The target is a DUF1508 domain-containing protein from an unclassified Chryseobacterium, and its residues are written without a prefix: MNNNYNIVITETPSGYYNFILKNDKSSLLFSENYTSRSGCNNGAESLKINAKKISNYTSLKNQTKYFFIVKAANGQILAQSKKYESESKLRNEIEKIILIFENNISIINE

The starting design is an antibody Fv, with heavy (H:) and light (L:) chains each numbered sequentially: VH: QVQLVQSGAEVKKPGSSVKVSCKASGGNIRDYAYSWVRQAPGQGLEWMGGINLEKNKTNYAQKFQGRVTITADESTSTAYMELSSLRSEDTAVYYCARTSDYSPSLAFWGQGTLVTVSS VL: DIVMTQSPDSLAVSLGERATINCKSSQSPPNSNNIIDNYAWYQQKPGQPPKLLIYWLLFNASGVPDRFSGSGSGTDFTLTISSLQAEDVAVYYCQQILGRTYTFGQGTKVEIK

This is the structural model for those sequences.
Amino acid sequence: MNNNYNIVITETPSGYYNFILKNDKSSLLFSENYTSRSGCNNGAESLKINAKKISNYTSLKNQTKYFFIVKAANGQILAQSKKYESESKLRNEIEKIILIFENNISIINE
Amino acid sequence: QVQLVQSGAEVKKPGSSVKVSCKASGGNIRDYAYSWVRQAPGQGLEWMGGINLEKNKTNYAQKFQGRVTITADESTSTAYMELSSLRSEDTAVYYCARTSDYSPSLAFWGQGTLVTVSS
Amino acid sequence: DIVMTQSPDSLAVSLGERATINCKSSQSPPNSNNIIDNYAWYQQKPGQPPKLLIYWLLFNASGVPDRFSGSGSGTDFTLTISSLQAEDVAVYYCQQILGRTYTFGQGTKVEIK
Repeated sequence: MNNNYNIVITETPSGYYNFILKNDKSSLLFSENYTSRSGCNNGAESLKINAKKISNYTSLKNQTKYFFIVKAANGQILAQSKKYESESKLRNEIEKIILIFENNISIINE
Repeated sequence: QVQLVQSGAEVKKPGSSVKVSCKASGGNIRDYAYSWVRQAPGQGLEWMGGINLEKNKTNYAQKFQGRVTITADESTSTAYMELSSLRSEDTAVYYCARTSDYSPSLAFWGQGTLVTVSS
Repeated sequence: DIVMTQSPDSLAVSLGERATINCKSSQSPPNSNNIIDNYAWYQQKPGQPPKLLIYWLLFNASGVPDRFSGSGSGTDFTLTISSLQAEDVAVYYCQQILGRTYTFGQGTKVEIK
């Protein structure tokens, strides 16, 4: 069930662009800041492809919090997750996000 | 394949101006942000300012506000930094640097341009 | 203005030993709940321009050996060289990118003991 998630591209006040996988309630994946809209769109399109494959996910721990990243085939880091309190919750969220991307996801430019 | 090639070294008198060029290859100059970073002899790196052509925006470090002008010429793929009212403490190597496709970090650097200000 | 403070100012390490460089920012990131902060580390060898080592706090730039790693959170950040090699003699700079402003630390010189 998609639960109305989309990849939303926004321009920051500083004039950068980033994308976020989000719905009305939650933001799940966050990109780095891009210096151009075209770069950000390319990253978002790459995320749609690469986020479908569990092999492109890497689980990490930063101090006491767990998170993961999604990589492109060339090793580029496309997005990071929000932070989770346990490894088991992180694993469940990865599975949820793969299912979200198996559905039709829109890229929305705001 | 990305290259940033800067203009050659310069010797300047106090009170004058210098304009350093940075010719970029490998990509459309409008897709990236360019920064100027200087390094005085034996000292650390100092960000001076930058330009984003897509947004037609420049931003300057407070220390250099009013003395530095950063521009770019899209037709020649060249960024410029002009520093006015030169003093001896402006003697430094001046670097241009460019962002990557996916991060605002400074992934590519020019070879540096030595500017010597001597009385 | 943001101030980035590195420690130590210089560090002498035997070949094959661990080198650790700390960096502290004077400002907390505005919304750290959602993101890894936009911090970077640069290496500068004698007579060369700087080279990007670590971007987005944690991730090695292309071609950077795995012995280099970044870590940290909030205002405290660390660059670690797990096993120092001769070619790692350089000055290392941390950097914060906040809005359109780039701020470098003062640098840490790493030498072989």

All structures, and all judgments of how a change affects binding, are computed rather than measured.

## Variant 1: H:Asn52 and L:Ile35

H:p.Asn52Ile replaces a CDR-H2 residue that hydrogen-bonds to the Thr35 backbone, and L:p.Ile35Val shortens a CDR-L1 residue lying against Phe30. The variant is predicted to bind more tightly than the starting design, and both changes are kept.

H:Ile52 rests on Tyr16 and L:Val35 retains Phe30, while new hydrogen bonds join H:Asp31 to Ser36 and L:Asn38 to Glu32. Covering the Tyr16 ring may be worth more than the lost polar contact, though neither change is tested alone.

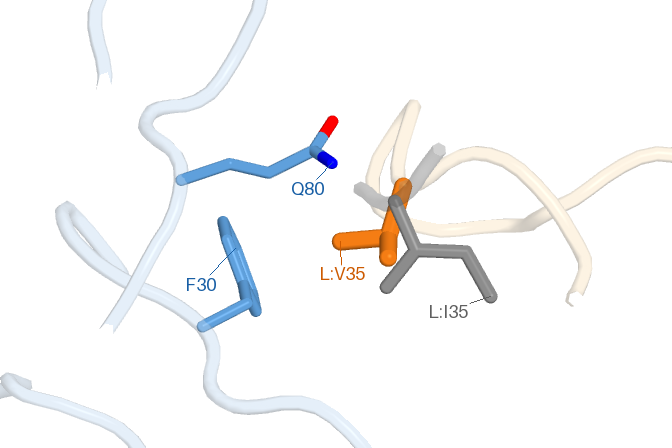
L:p.Ile35Val is shown with the old side chain in gray, the new one in orange, and target residues Phe30 and Gln80 in blue. The close-ups each come from a single predicted structure, whose polar contacts are dashed; the text counts only contacts that most of the models share.

## Variant 2: H:Tyr102 and H:Ser103

H:p.Tyr102Trp and H:p.Ser103Lys alter CDR-H3, where the tyrosine contacts Tyr34 and Gln76 and the serine grazes Glu32 and Asn33. Predicted binding is reduced, so variant 1 remains the best design so far.

H:Trp102 meets Tyr34 and Gly39 and forms a backbone hydrogen bond with Thr35. H:Lys103 makes a salt bridge with Glu32 and bonds to the Ile77 backbone. These seemingly favorable contacts do not explain the result, although packing against Gln76 and Glu11 is lost.

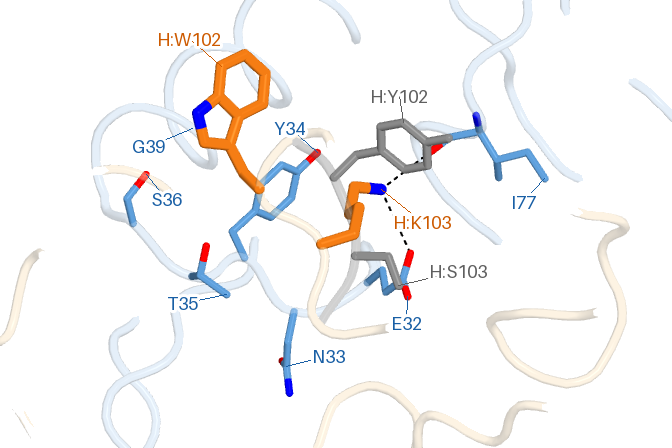
H:p.Tyr102Trp and H:p.Ser103Lys appear near Glu32, Tyr34, Thr35 and Ile77, with the earlier binder laid onto the new pose.

## Variant 3: H:Ile52 and L:Asn38

H:p.Ile52Val trims the side chain on Tyr16, and L:p.Asn38Tyr enlarges the CDR-L1 residue bonded to Glu32. The pair is predicted to weaken binding greatly and is discarded.

H:Val52 loses Tyr16 and only brushes Thr35, L:Tyr38 bonds to Asn33 instead of Glu32, and H:Asp31 releases Ser36. Valine may be too short to reach the ring, and the bulky tyrosine may displace its neighbors.

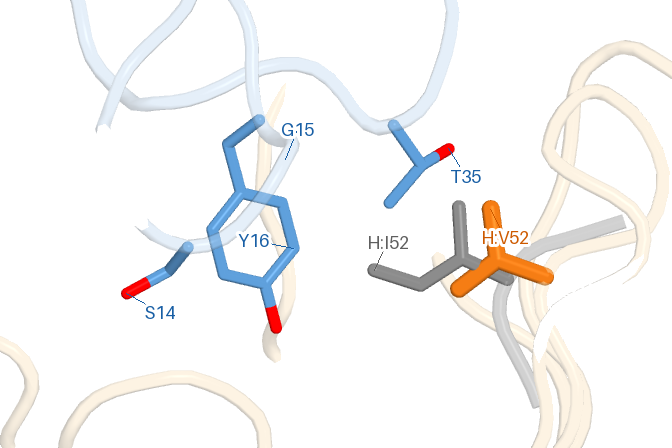
H:p.Ile52Val is shown beside Ser14, Gly15, Tyr16 and Thr35.

## Variant 4: H:Ala33, H:Tyr102 and H:Pro104

H:p.Ala33Leu enlarges a CDR-H1 residue against Thr35, H:p.Tyr102Phe removes the hydroxyl from the ring contacting Tyr34 and Gln76, and H:p.Pro104Asp replaces a proline nestled among Tyr16, Glu32 and Asn33. The combination is expected to hurt binding severely, and none of it is kept.

The variant cannot be placed reliably on the target, so its contacts are unknown. Plausibly, aspartate repels Glu32 and loosens a loop that proline stiffens, while leucine crowds Thr35.

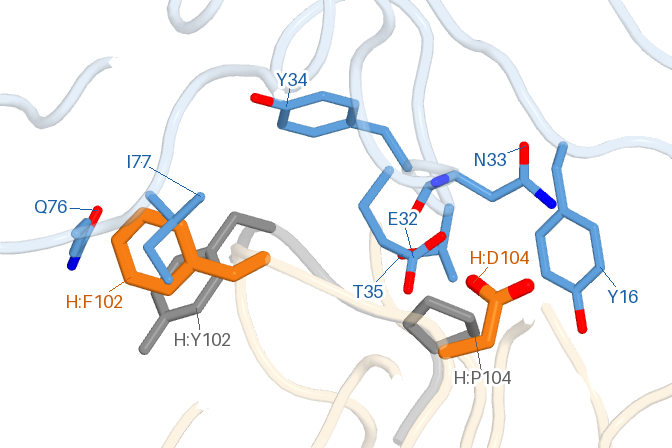
H:p.Pro104Asp and H:p.Tyr102Phe are laid onto the earlier design's pose, near Tyr16, Glu32, Asn33, Tyr34 and Gln76.

## Variant 5: L:Asn38 and L:Tyr102

L:p.Asn38Ala removes the amide bonded to Glu32, and L:p.Tyr102Leu replaces a CDR-L3 ring in marginal contact with Tyr16. Predicted binding is essentially unchanged, and variant 1 stays in place.

L:Ala38 and L:Leu102 only skim those same partners. The hydrogen bond to Glu32 seems dispensable, perhaps because water can satisfy the carboxylate equally well.

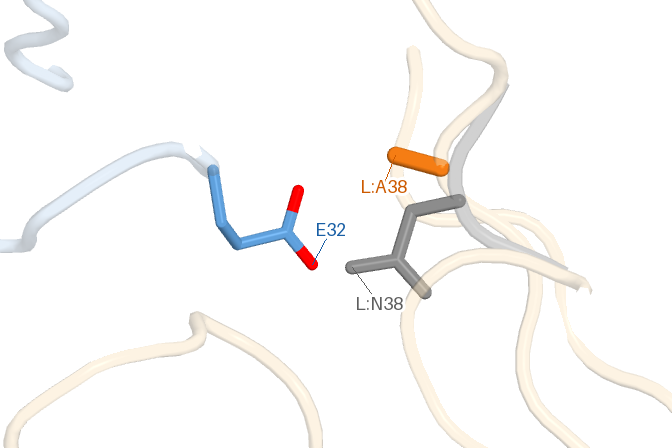
L:p.Asn38Ala is shown next to Glu32.

## Variant 6: H:Glu54, H:Lys55 and L:Gly99

This variant combines H:p.Glu54Ile, H:p.Lys55Arg and L:p.Gly99Asp. H:Glu54 touches Ser36 and hydrogen-bonds to Tyr17 and the Arg37 backbone, H:Lys55 pairs with Glu11 and bonds to Tyr17, and L:Gly99 grazes Ser14 and Tyr16. The variant is predicted to bind much more weakly and is set aside.

H:Ile54 has no stable partner, and the contacts of H:Asp31 with Ser36 and H:Ala33 with Thr35 disappear. H:Arg55 preserves the salt bridge, and L:Asp99 bonds to Ser14. Losing the glutamate's hydrogen bonds is a plausible cost, as is partly burying the new aspartate.

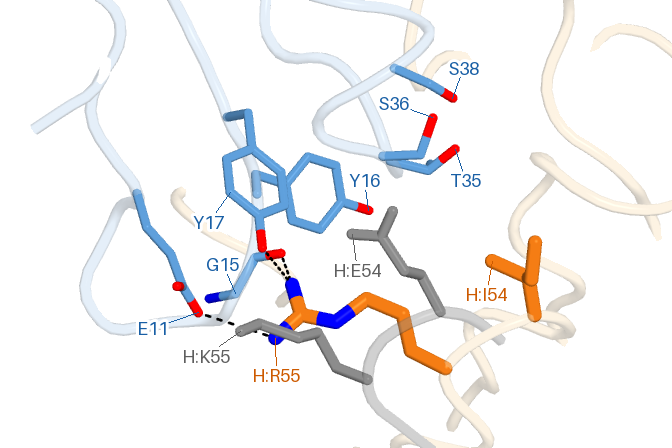
H:p.Lys55Arg and H:p.Glu54Ile are drawn with Glu11, Gly15, Tyr17 and Ser36.

## Variant 7: L:Val35 and L:Leu57

L:p.Val35Ile restores the starting residue against Phe30, and L:p.Leu57Val shortens a CDR-L2 side chain that just reaches Asn62. Together they are expected to hurt binding, and neither is retained.

L:Ile35 touches Phe30 and Gln80, L:Val57 makes no lasting contact, and L:Trp56 loses Ala79. A beta-branched neighbor may shift the tryptophan, or valine may simply fit L:35 better, which would agree with variant 1.

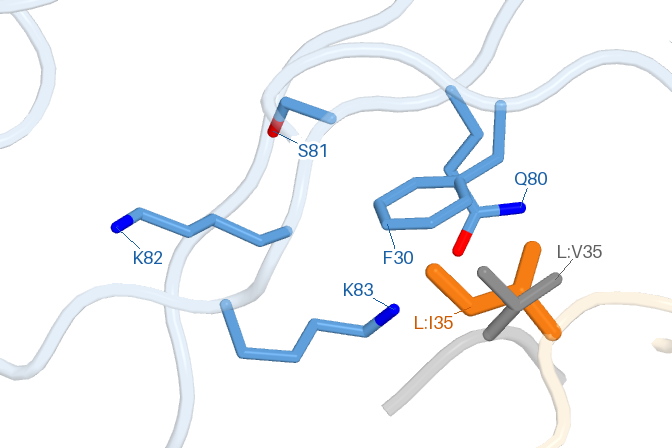
L:p.Val35Ile is shown with Phe30 and the stretch from Gln80 to Lys83.

## Variant 8: H:Asp31 and L:Trp56

H:p.Asp31Lys reverses the charge of a residue that bonds to Ser36 and, through its backbone, to Thr35. L:p.Trp56Tyr shrinks a CDR-L2 ring spanning Ser31, Glu32, Ile77, Ala79 and Gln80. Predicted binding is reduced, and both changes are dropped.

H:Lys31 keeps only the backbone bond, while L:Tyr56 touches Glu32 and hydrogen-bonds to Gln80. Tyrosine probably covers this broad patch less well than tryptophan, and losing Ser36 may add to the cost.

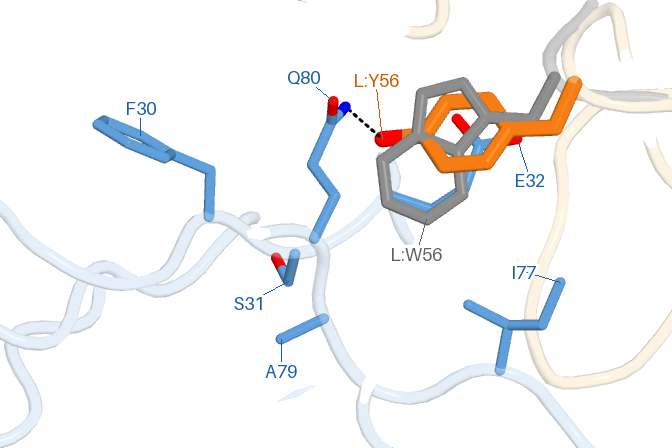
L:p.Trp56Tyr appears among Ser31, Glu32, Ile77, Ala79 and Gln80.

## Variant 9: H:Thr99 and L:Ile36

H:p.Thr99Ser removes a methyl group from a CDR-H3 residue against Thr35, and L:p.Ile36Tyr replaces a CDR-L1 residue that scarcely reaches Gln80. The changes are predicted to strengthen binding, making this the best design so far.

H:Ser99 hydrogen-bonds to Thr35. L:Tyr36 bonds to Asn62 and lies against it, Phe67 and Lys83. The longer aromatic side chain appears to fill space that isoleucine leaves open, although the serine's new bond could also account for the gain.

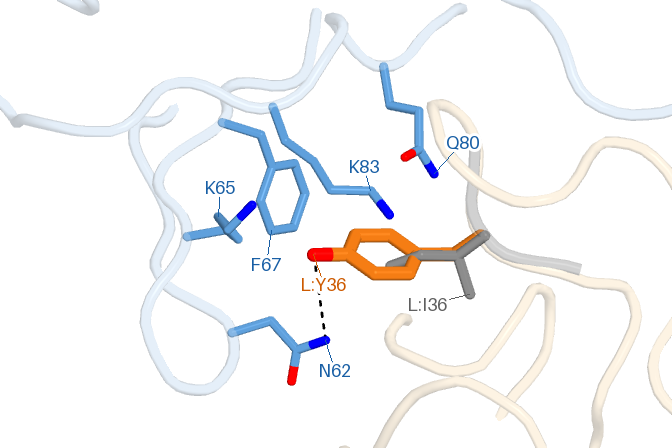
L:p.Ile36Tyr is shown with Asn62, Phe67, Gln80 and Lys83.

## Variant 10: L:Asn33, L:Tyr36 and L:Phe59

L:p.Asn33Ile alters a residue grazing Lys83, L:p.Tyr36Asn removes the ring on Asn62, Phe67 and Lys83, and L:p.Phe59Val removes another on Phe67, Ile69 and Ile77. The variant is predicted to bind more weakly than variant 9 and is not carried forward.

Neither L:Ile33 nor L:Asn36 holds a steady contact, and L:Val59 reaches only Ile77. Reduced coverage of the hydrophobic strand surface is the likely cause, despite some added packing by L:Trp56 and H:Tyr102.

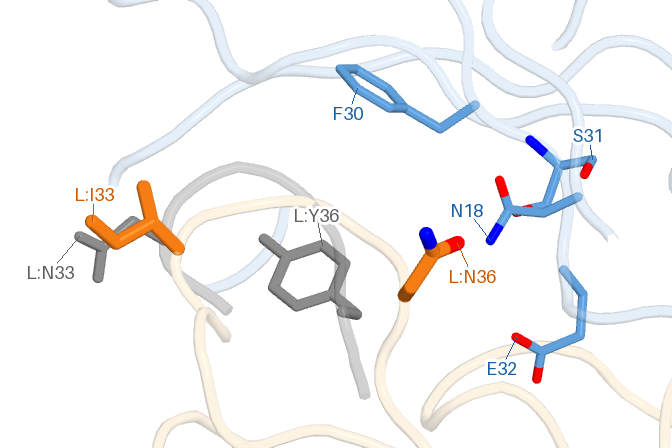
L:p.Tyr36Asn and L:p.Asn33Ile appear with Asn18, Phe30, Ser31 and Glu32, with the earlier binder laid onto the new pose.

## Variant 11: L:Tyr55 and L:Arg100

L:p.Tyr55Phe takes the hydroxyl from a framework residue lightly touching Ile77, and L:p.Arg100Met neutralizes a CDR-L3 residue at the edge of Ser14 and Tyr16. The pair is expected to hurt binding, so variant 9 stands.

L:Phe55 settles against Ile77, and L:Met100 remains as peripheral as the arginine. The contacts offer no clear explanation, though the lost hydroxyl or positive charge may matter indirectly.

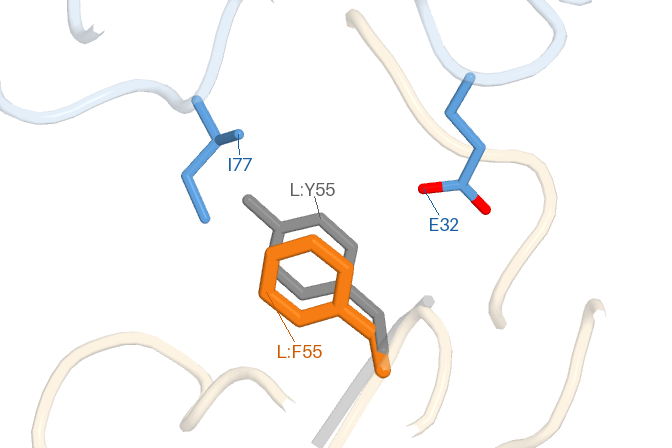
L:p.Tyr55Phe is shown with Glu32 and Ile77.

## Variant 12: H:Lys55, H:Asp101 and L:Asn38

H:p.Lys55Arg replaces the lysine contacting Glu11, Gly15 and Tyr17. H:p.Asp101Pro alters a CDR-H3 residue grazing Tyr34, and L:p.Asn38Leu one that now only skims Glu32 and Asn33. Predicted binding is improved, and all three changes enter the best design so far.

H:Arg55 keeps the Glu11 salt bridge and Tyr17 packing and bonds to the Gly15 backbone. The H:Pro101 backbone hydrogen-bonds with Thr35, L:Leu38 stays marginal, and H:Asn59 gains a bond to the Ser14 backbone. Proline may hold CDR-H3 in a shape suited to backbone pairing. Arginine also occurs in variant 6, so it does not guarantee a gain.

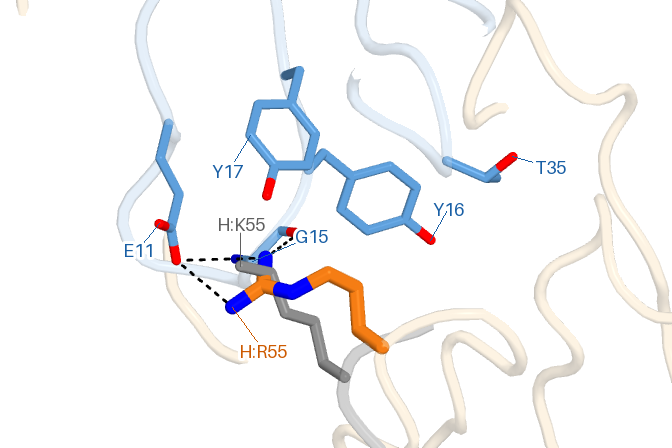
H:p.Lys55Arg is drawn with Glu11, Gly15 and Tyr17.

## Variant 13: H:Ile52 and L:Trp56

H:p.Ile52Asn reverts the residue lying against Gly15, Tyr16 and Thr35, and L:p.Trp56Gln removes the ring over Ser31, Glu32 and Gln80. Predicted binding is sharply reduced relative to variant 12, and both changes are discarded.

H:Asn52 recovers its bond to the Thr35 backbone, but L:Gln56 touches only Glu32, and the hydrogen bonds of H:Pro101 and H:Asn59 vanish. As variants 3 and 8 also suggest, nonpolar bulk at one or both positions probably supports the surrounding interface.

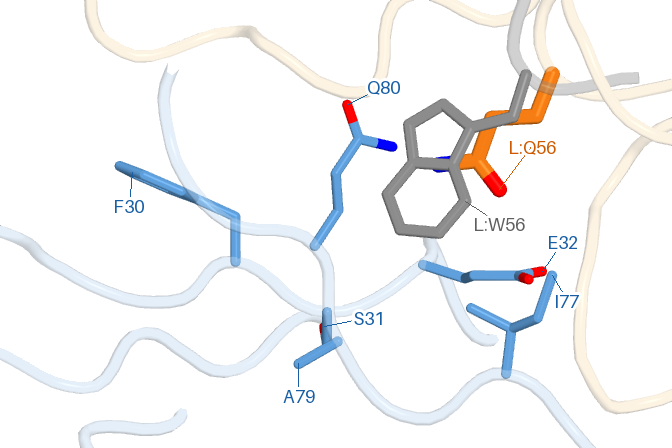
L:p.Trp56Gln is shown among Ser31, Glu32, Ile77 and Gln80.

## Variant 14: H:Lys57, H:Tyr102 and L:Tyr102

H:p.Lys57Leu alters a CDR-H2 residue skirting Pro13 to Gly15, H:p.Tyr102Val removes the ring on Tyr34 and Gln76, and L:p.Tyr102Arg replaces one that bonds to Ser14 and rests on Tyr16. The variant is predicted to bind far more weakly, leaving variant 12 in place.

H:Leu57 stays peripheral, H:Val102 keeps only Tyr34, and L:Arg102 hydrogen-bonds to Tyr16, while H:Ile52 loses Gly15 and Thr35. Because variant 5 tolerates leucine at L:102, the missing heavy-chain ring or the introduced arginine seems a likelier cause than loss of the light-chain ring itself.

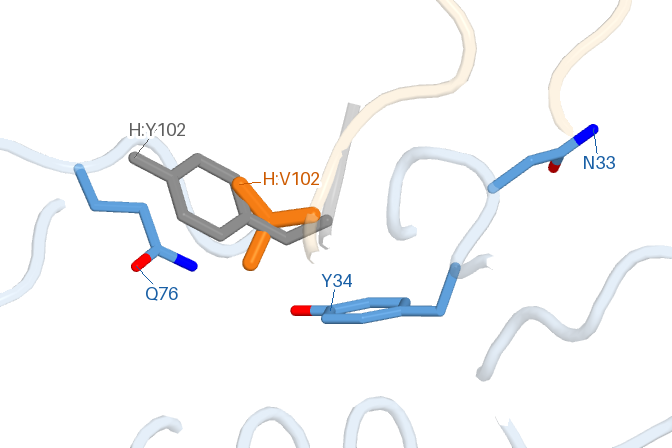
H:p.Tyr102Val appears beside Asn33, Tyr34 and Gln76.

## Variant 15: L:Val35 and L:Arg100

L:p.Val35Thr introduces a hydroxyl where valine contacts Phe30, Gln80 and Lys82, and L:p.Arg100Lys exchanges the basic residue now against Pro13. Predicted binding is about the same, and the changes are not adopted.

L:Thr35 retains only Phe30, and L:Lys100 retains Pro13. Preserving shape at the first position and charge at the second appears sufficient.

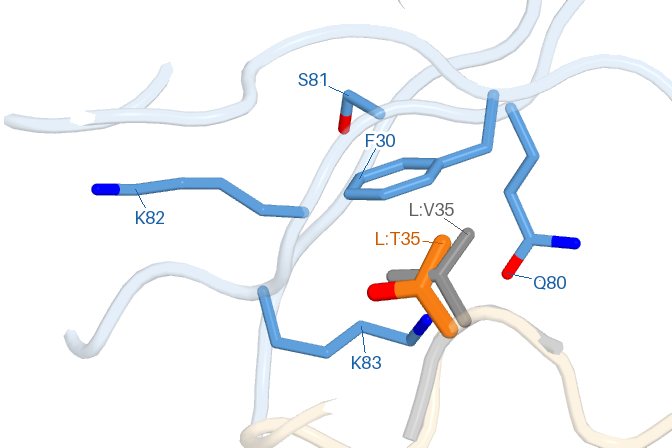
L:p.Val35Thr is shown with Phe30, Gln80 and Lys82.

## What the predictions favor

Variant 12 is the best design overall, with a confidently modelled interface and much tighter predicted binding than the start. It carries H:p.Asn52Ile, H:p.Lys55Arg, H:p.Thr99Ser, H:p.Asp101Pro, L:p.Ile35Val, L:p.Ile36Tyr and L:p.Asn38Leu.

Its sequence is: VH: QVQLVQSGAEVKKPGSSVKVSCKASGGNIRDYAYSWVRQAPGQGLEWMGGIILERNKTNYAQKFQGRVTITADESTSTAYMELSSLRSEDTAVYYCARSSPYSPSLAFWGQGTLVTVSS VL: DIVMTQSPDSLAVSLGERATINCKSSQSPPNSNNVYDLYAWYQQKPGQPPKLLIYWLLFNASGVPDRFSGSGSGTDFTLTISSLQAEDVAVYYCQQILGRTYTFGQGTKVEIK

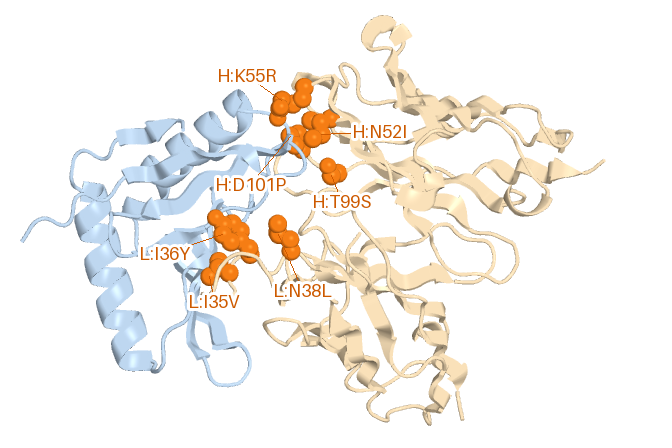
The final complex shows the target in pale blue, the binder in pale orange, and side chains that differ from the start as orange spheres.

Because changes always come in groups, preferences at single positions are inferences. On the heavy chain, the predictions favor isoleucine at H:52 against Tyr16, glutamate at H:54 beside Ser36, and a basic residue at H:55 for Glu11. Along the target's Glu32 to Thr35 stretch, they favor a CDR-H3 with serine at H:99 and H:103, proline at H:101 and H:104, and tyrosine at H:102.

On the light chain, they favor broad aromatic coverage: L:Trp56 over Ser31, Glu32 and Gln80, L:Phe59 on Phe67, Ile69 and Ile77, and L:Tyr36, whose placement is less certain because it contacts Phe30 in the final model. A small beta-branched residue suits L:35, while L:38 appears to accept alanine, asparagine or leucine. The changes to avoid are those that shrink these aromatic side chains or H:Ile52, replace H:Tyr102, make H:54 hydrophobic, or bring a charged CDR-H3 residue or a bulky ring at L:38 close to Glu32.